Q: What is the target, and where is the site?

A: It is a YlbF family regulator from Bacillota, possibly a single domain. The site is largely helical and rich in glutamine, with charged and hydrophobic side chains mixed in. Every structure and outcome here is computed, not measured.

Q: The target sequence is: MFFEFKEGSFLALIEKAKELGREIKNSSEYQDLKKKEQGLSDDPEAKEILEQVQQVQQQLESAQNMGMQPDQEQINQFNELRQQMHQNDTVSAFAQAQQDLNELMKQVNQAITDGIEEASEDTE

The starting antibody Fv, our first reference, is: VH: EVKLEESGGGLVQPGGSMKLSCVASGFDLSKQLMNWVRQSPEKGLDWVAEILSKKYGAVTHYAESVKGRFTISRDDSKNSVYLQMNNLRPEDTGIYYCTPDDYLMQYWGQGTLVTVSA VL: DVVMTQTPLSLPVSLGDQASISCRSSQSLDNGIGINDLHWFLQKPGQSPKLLIYKTSNRASGVPERFSGSGSGTDFTLKISRVEAEDLGVYFCSQSNLLTITFGGGTKLEIK

Predicted structure:
């Protein structure tokens, strides 16, 4: 009896978590992010911006591994690249979609926390 | 040497207006994305506004709390950035800094104090 | 829309103590696109903010080795192994993404 309740509660918990995952996938936020990911991959300017970001980030990490702070020329390259990122509509749309999904996930995580704390508060 | 000098702050009543100035020396502001950031005891540091260089259309962005009330602008011939603040509220009280948006965010001026109080 | 939450708000210490300051972001900072980096600043009384740690763990030029930063995802920590008088002031974290710059509320390091 006790063993069966423990096993059954675990399976029910996992099933509810999968149900939650399916609802997240059906959200407009998730679907919008997936659409913007396709737009990002089809925009050569956006791809170039992201590749340059990766290159500069790797240079920063390499400089750190050598005990060196980035110099002014590297900083200027970041400033230029950041302005390109702020101006590119494809990158901006992807960033906005990602922020929207992250906001949804924050609310989901808070609701899970609230459910745990609500049970602790004995809110009958 | 890079220096940023904010000015134009002071005491103003709620609903009033004020214009802040920032003058840069030791670097060419015309190529920089520039920010205004404010500081208060209640909220700490709080991003206010940004303006891109003219090369990128001088596009502006604002924190939601100041949209419609504040306007950031630049005058590259004077190596300067401005913040026009209208319909000021007590929660706008703070020290206002202008900063270039560099990777390190290492350059800050002395700030200019804005006090919004009856 | 990234919210940065710092704890504690005030941290009283004795000189020579270890200190630990926490910064939590409302979103993970581990995405593989754009600039989404966490920095730490120290503001001494009557001064403007100064960069202390950039990109989670990198000490800015001239910052003593007693300062260290760590963390990933949503949870980040600044540690001071042995507090000195010049370390007193307000510490804050910041995050910038593709659209906005967001700061933590600050932690005041002060003498007991």
């Amino acid at each position: 009896m006790f063993f069966e309740f423990k096993e059954g509660s675990f399976l029910a918990l996992i099933e509810k978590a999968k149900e939650l995952g399916r609802e997240i996938k059906n959200s407009s936020e998730y679907q919008d992010l997936k659409k913007k990911e396709q737009g990002l991959s089809d925009d050569p300017e956006a791809k170039e911006i992201l590749e340059q970001v990766q290159q500069v980030q790797q240079q920063l990490e390499s400089a750190q591994n050598m005990g060196m702070q980035p110099d002014q020329e590297q900083i200027n390259q970041f400033n230029e690249l950041r302005q390109q990122m702020h101006q590119n509509d494809t990158v901006s749309a992807f960033a906005q979609a990602q922020q929207d999904l992250n906001e949804l996930m924050k609310q989901v995580n808070q609701a899970i926390t609230d459910g745990i704390e609500e049970a602790s508060e004995d809110t009958e | 040497e890079v220096k940023l000098e904010e000015s134009g702050g002071g005491l103003v009543q709620p609903g009033g207006s004020m214009k802040l100035s920032c003058v840069a020396s030791g670097f060419d502001l015309s190529k920089q994305l520039m920010n205004w950031v404010r500081q208060s005891p209640e909220k700490g540091l709080d991003w206010v506004a940004e303006i891109l260089s003219k090369k990128y259309g001088a596009v502006t962005h604002y924190a939601e709390s100041v949209k419609g009330r504040f306007t950031i602008s630049r005058d590259d011939s004077k190596n300067s950035v401005y913040l026009q603040m209208n319909n000021l509220r007590p929660e706008d009280t703070g020290i206002y800094y202008c900063t270039p948006d560099d990777y390190l965010m290492q350059y800050w001026g002395q700030g200019t104090l804005v006090t919004v109080s009856a | 829309d990234v919210v940065m939450t710092q704890t504690p708000l005030s941290l009283p210490v004795s000189l020579g103590d270890q200190a630990s300051i926490s910064c939590r972001s409302s979103q993970s900072l581990d995405n593989g696109i754009g600039i989404n980096d966490l920095h730490w600043f120290l503001q001494k009384p009557g001064q403007s903010p100064k960069l202390l740690i950039y990109k989670t763990s990198n000490r800015a030029s001239g910052v003593p080795e007693r300062f260290s930063g760590s963390g990933s995802g949503t949870d980040f920590t600044l540690k001071i192994s042995r507090v000195e008088a010049e370390d007193l002031g307000v510490y804050f974290c910041s995050q910038s993404n593709l659209l906005t710059i967001t700061f933590g509320g600050g932690t005041k390091l002060e003498i007991k």

How are residues named?

A: Numbering is sequential along each chain. HC and LC mark the binder's heavy and light chains; unmarked residues are the target's.

Q: The first step is HC Tyr56Asp/Asp101Gly. HC Tyr56 hydrogen-bonds to Glu80 and Gln84 and packs against both, plus Gln83 and Gln87. HC Asp101 forms a salt bridge with Arg82. Before I order this, does it hurt binding?

A: Yes, predicted binding suffers badly, and no reliable pose emerges. Putting an acid beside Glu80 and removing Arg82's partner could both contribute. The reference stays.

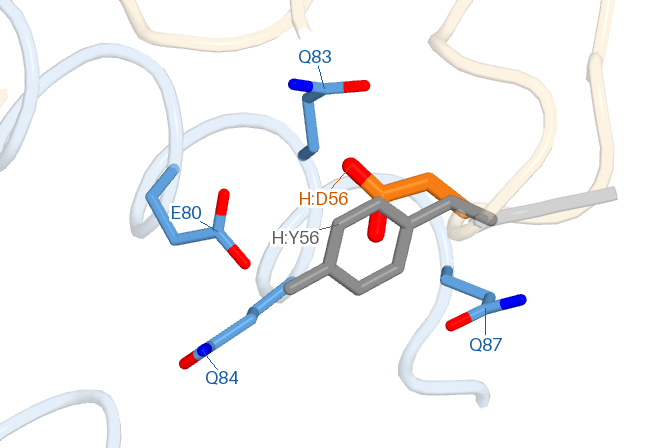
HC Tyr56Asp overlaid on the earlier pose near Glu80, Gln83, Gln84 and Gln87, with the old side chain gray, the new orange and target residues blue. In every panel, a dashed line is a polar contact in that particular model; some don't hold up in repeat predictions, and the text doesn't count them.

Q: HC Lys55Tyr/Tyr56Arg replaces that tyrosine and a lysine salt-bridged to Glu80. Does it loosen the hold?

A: No, the predicted hold is about the same, so the reference stays. The pose shifts and HC Tyr55 finds no lasting contact. HC Arg56 takes over the Glu80 bridge, packs on Gln83 and hydrogen-bonds to Gln87, which probably compensates.

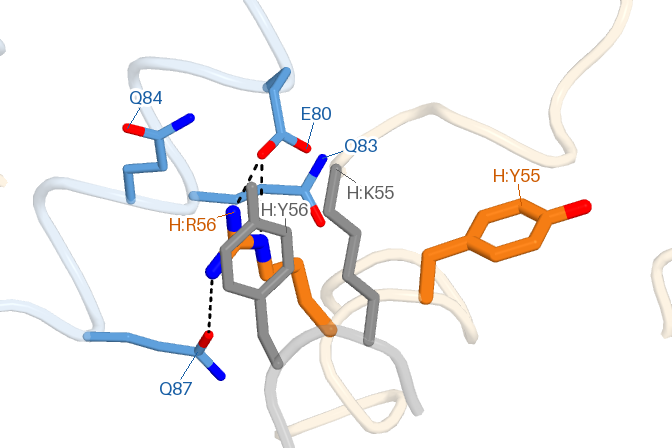
HC Lys55Tyr/Tyr56Arg with Glu80, Gln83, Gln84 and Gln87.

Q: If the same two Glu80 partners become HC Lys55Arg/Tyr56Met, which way does binding move?

A: Downward, in the prediction, so the reference stays. HC Arg55 keeps the bridge. HC Met56 packs on Gln83 and Gln84 but cannot make tyrosine's side-chain hydrogen bonds, a likely cost in such polar surroundings.

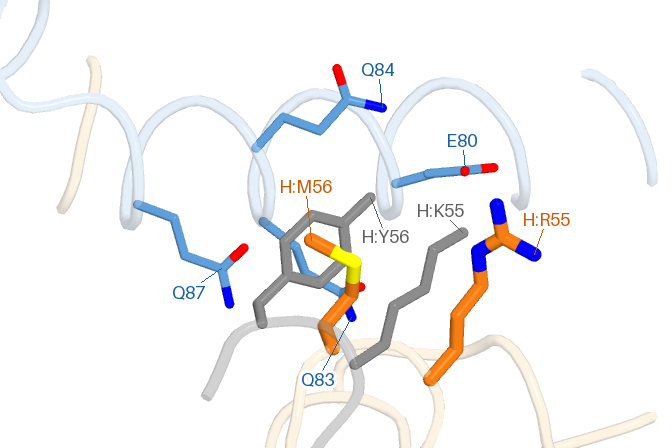
HC Lys55Arg/Tyr56Met with Glu80, Gln83, Gln84 and Gln87.

Q: HC Gln32 hydrogen-bonds to Asn79, and HC Asp101 pairs with Arg82. How is binding affected by HC Gln32Phe/Asp101Glu?

A: Positively, as modelled, and this becomes the reference. HC Phe32 only grazes the target. HC Glu101 keeps the bridge and adds a hydrogen bond to His86, plausibly through its longer reach. HC Asp102 and HC Tyr103 also gain bonds to Asn79. Neither substitution can take sole credit.

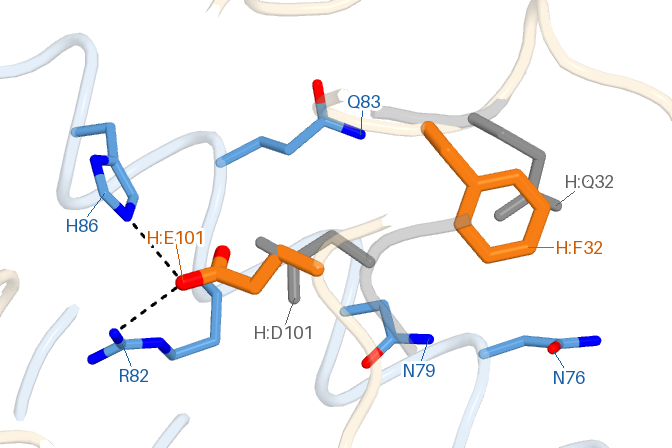
HC Gln32Phe/Asp101Glu with Asn79, Arg82, Gln83 and His86.

Q: HC Ala58Gly/Glu101Gly changes an alanine with no lasting contact and that link to Arg82 and His86. Help, hindrance or neither?

A: A predicted hindrance, so it is dropped. HC Gly58 makes no stable contact either, HC Gly101 just brushes Phe78 and Arg82, and the pose shifts. Losing the acid is the likelier cause.

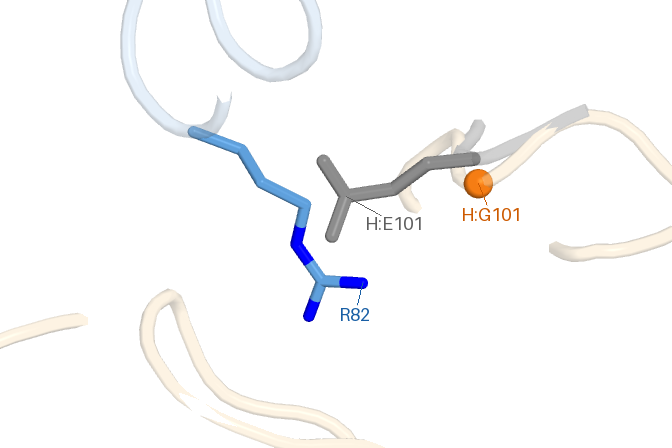
HC Glu101Gly near Arg82, with the earlier binder overlaid on the new pose.

Q: HC Phe32 grazes Asn79 and Gln83, while HC Asp102 hydrogen-bonds to Asn79. Does HC Phe32Leu/Asp102Gln hurt?

A: Yes, predicted binding suffers, and the reference stays. HC Leu32 packs on Asn79, but HC Gln102 loses touch with the target. The pose moves and HC Glu101 releases His86, suggesting these polar contacts depend on one another.

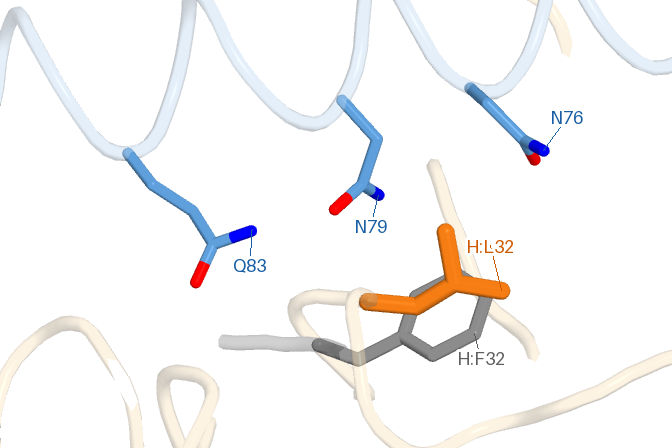
HC Phe32Leu with Asn76, Asn79 and Gln83.

Q: HC Leu33 packs on Gln83 and His86, and HC Tyr56 still bonds to Glu80 and Gln84. Does HC Leu33Phe/Tyr56Phe weaken the grip?

A: Yes, the predicted grip is far weaker, with no dependable pose, so it is dropped. HC Phe56 lacks the hydroxyl and HC Phe33 may crowd the helix, but their effects cannot be separated.

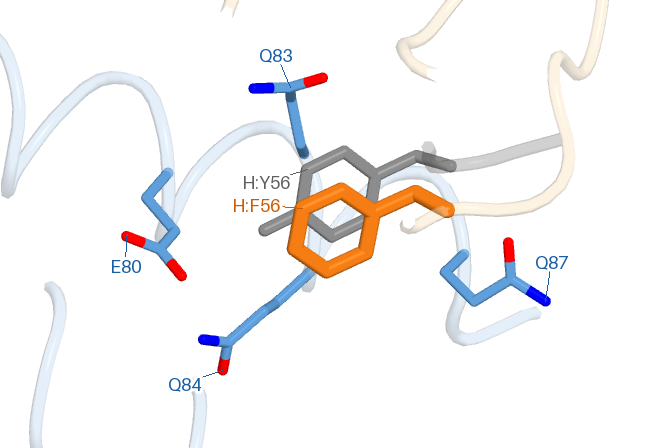
HC Tyr56Phe with Glu80, Gln83, Gln84 and Gln87.

Q: HC Tyr103 packs on Leu60, Ile75 and Phe78 and hydrogen-bonds to Gln64. LC Ser61 skims Gln69. Where would HC Tyr103Asp/LC Ser61Phe take binding?

A: Down, by prediction, so the reference stays. In a shifted pose, HC Asp103 touches Phe78 and bridges to Arg82, while LC Phe61 finds no steady partner. The added charge pair apparently cannot replace a ring covering hydrophobic side chains.

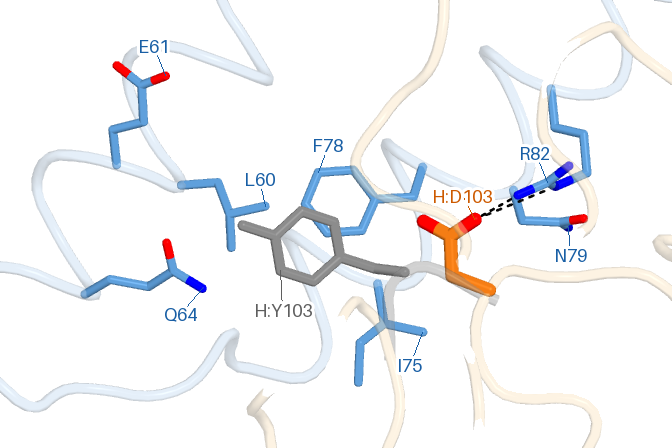
HC Tyr103Asp with Leu60, Gln64, Ile75, Phe78 and Arg82.

Q: HC Leu33 rests on Gln83 and His86, and LC Leu99 on Met85, His86, Ser92 and Ala95. How does HC Leu33Thr/LC Leu99Pro affect binding?

A: Very negatively in the model, so it is dropped. HC Thr33 scarcely reaches Gln83, LC Pro99 only brushes His86, and HC Glu101 loses its His86 bond. Both replacements are probably too short to preserve the packing.

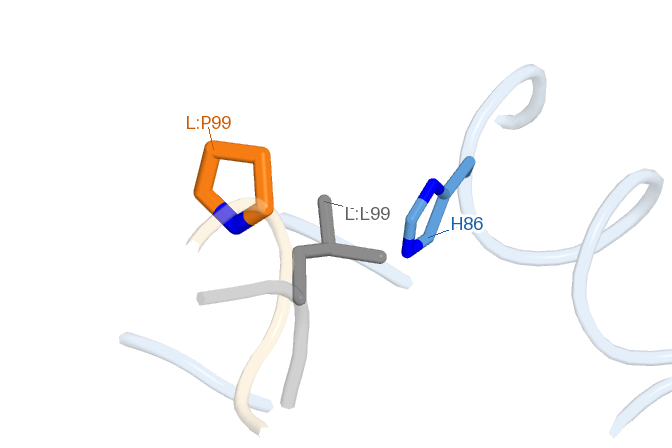
LC Leu99Pro near His86, with the earlier binder overlaid on the new pose.

Q: HC Asp102 bonds to Asn79, and LC Asn58 lies against Gln64. What is the verdict on HC Asp102Asn/LC Asn58Thr?

A: A predicted hindrance, leaving the reference unchanged. LC Thr58 hydrogen-bonds to Gln64, but HC Asn102 trades Asn79 for packing on Ile75. HC Glu101 loses its His86 bond and HC Tyr103 its Gln64 bond, so the loop may sit less well without the aspartate.

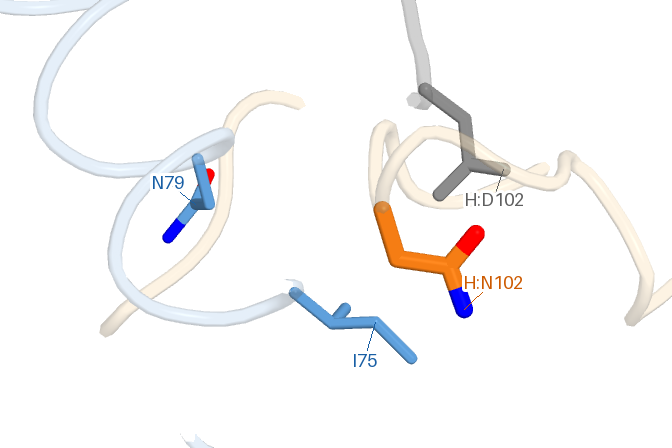
HC Asp102Asn with Ile75 and Asn79.

Q: HC Leu104 packs on Ile75, and LC Asn31 has no stable contact. Does HC Leu104Val/LC Asn31Glu hurt?

A: No, it is predicted to help, and becomes the reference. HC Val104 and LC Glu31 merely graze Ile75 and Asn102, respectively. LC Gln27 gains a bond to Gln99's backbone, but other contacts vanish, so the contacts offer no clear explanation.

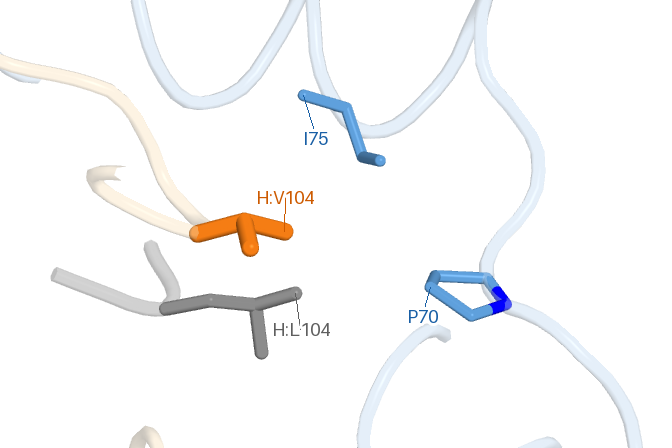
HC Leu104Val with Pro70 and Ile75.

Q: LC Ile35 packs on Met85 and makes a backbone hydrogen bond to Arg82. LC Thr56 has no lasting contact. Does LC Ile35Leu/Thr56Val reduce the hold?

A: No, the predicted hold becomes firmer, and this is the new reference. LC Leu35 packs on Val53, Gln57, Phe78 and Met85, and its backbone bonds to Gln57. LC Val56 still has no partner. Leucine, branching farther from the backbone, probably fits this mostly hydrophobic patch better, though it is not tested alone.

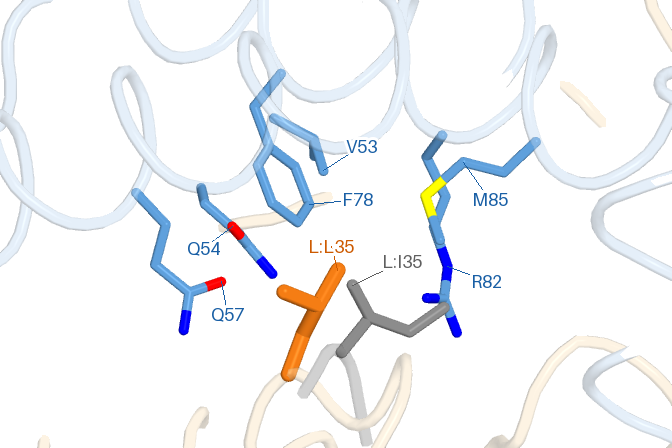
LC Ile35Leu with Val53, Gln57, Phe78, Arg82 and Met85.

Q: HC Leu33 contacts Gln83 and His86, and HC Glu101 holds Arg82 and His86. Which way would HC Leu33Val/Glu101Gly move binding?

A: Sharply downward, as computed, so the reference stays. HC Val33 keeps only Gln83, and HC Gly101 hardly touches Arg82. Losing the salt bridge and two His86 partners together likely explains the drop.

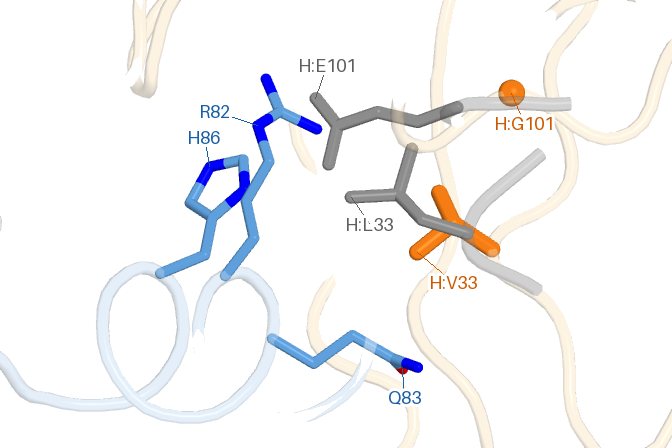
HC Leu33Val/Glu101Gly with Arg82, Gln83 and His86.

Q: HC Tyr56 spans Glu80, Gln83, Gln84 and Gln87, and LC Leu99 now packs on Ala95, Gln96 and Gln99. What does HC Tyr56Gly/LC Leu99Ile do to binding?

A: It lowers predicted binding and is dropped. HC Gly56 just skims Gln87, while LC Ile99 keeps both glutamines but loses Ala95. The missing tyrosine is probably the larger loss.

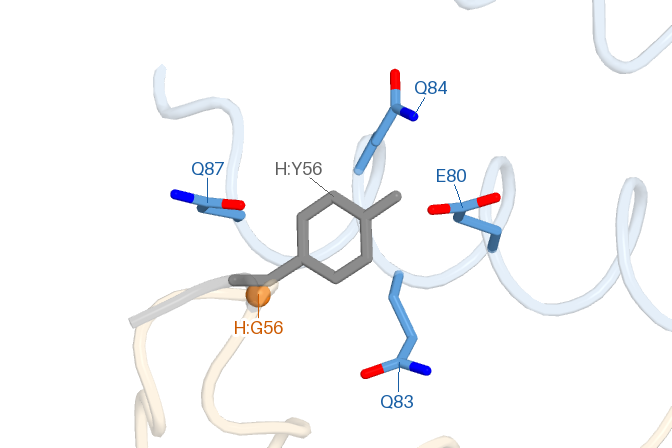
HC Tyr56Gly with Glu80, Gln83, Gln84 and Gln87.

Q: LC Asp37 forms a salt bridge with Arg82, and LC Leu99 covers Ala95, Gln96 and Gln99. Is LC Asp37Arg/Leu99Ser a help, a hindrance or neither?

A: A large predicted hindrance, so the reference stays. LC Arg37 packs on Phe78 but brings positive charge close to Arg82, and LC Ser99 only grazes the two glutamines. Repulsion and lost packing probably add up.

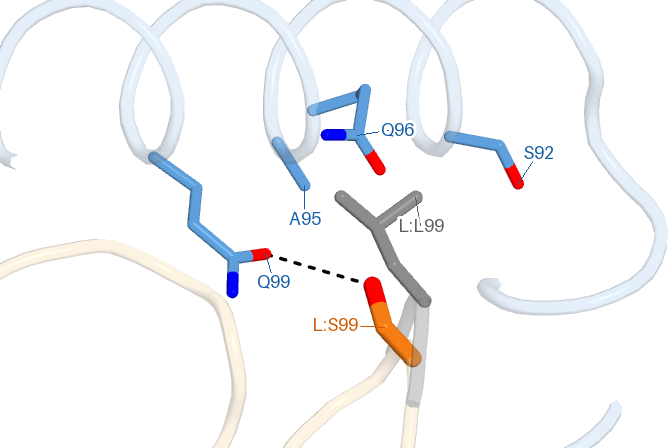
LC Leu99Ser with Ser92, Ala95, Gln96 and Gln99.

Q: Which design is best overall?

A: The one carrying HC Gln32Phe/Asp101Glu/Leu104Val and LC Asn31Glu/Ile35Leu/Thr56Val. It has a confidently modelled interface and is predicted to bind far better than the start.

Its sequence is: VH: EVKLEESGGGLVQPGGSMKLSCVASGFDLSKFLMNWVRQSPEKGLDWVAEILSKKYGAVTHYAESVKGRFTISRDDSKNSVYLQMNNLRPEDTGIYYCTPEDYVMQYWGQGTLVTVSA VL: DVVMTQTPLSLPVSLGDQASISCRSSQSLDEGIGLNDLHWFLQKPGQSPKLLIYKVSNRASGVPERFSGSGSGTDFTLKISRVEAEDLGVYFCSQSNLLTITFGGGTKLEIK

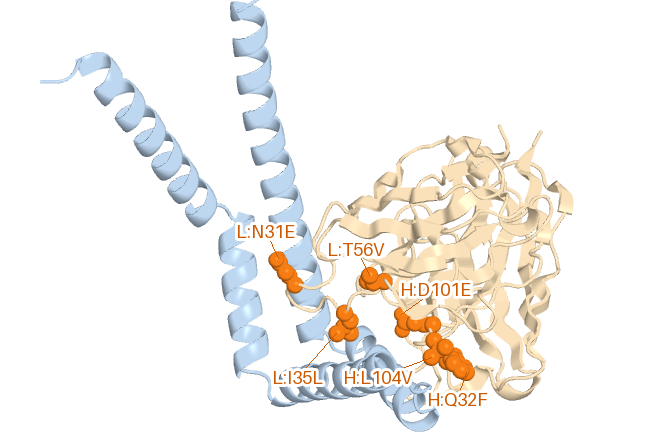
The final complex, with the target pale blue, the binder pale orange and side chains that differ from the start as orange spheres.

Q: What does this target want from a binder?

A: The predictions favor acids around Arg82: LC Asp37 and HC Glu101, which also reaches His86. They favor aspartate at HC 102 for Asn79, and a positive charge near Glu80. HC 56 suits a large hydrogen-bonding side chain, either tyrosine or, alongside HC Tyr55, arginine.

For packing, they favor HC Tyr103 over Leu60, Ile75 and Phe78, and three leucines: HC 33 against Gln83 and His86, LC 35 against Val53, Phe78 and Met85, and LC 99 against Ala95.

They disfavor like charges beside Arg82 or Glu80, glycine at HC 56 or HC 101, amides at HC 102, and shrinking the packing residues. Since substitutions come in pairs throughout, each single-position preference remains an inference.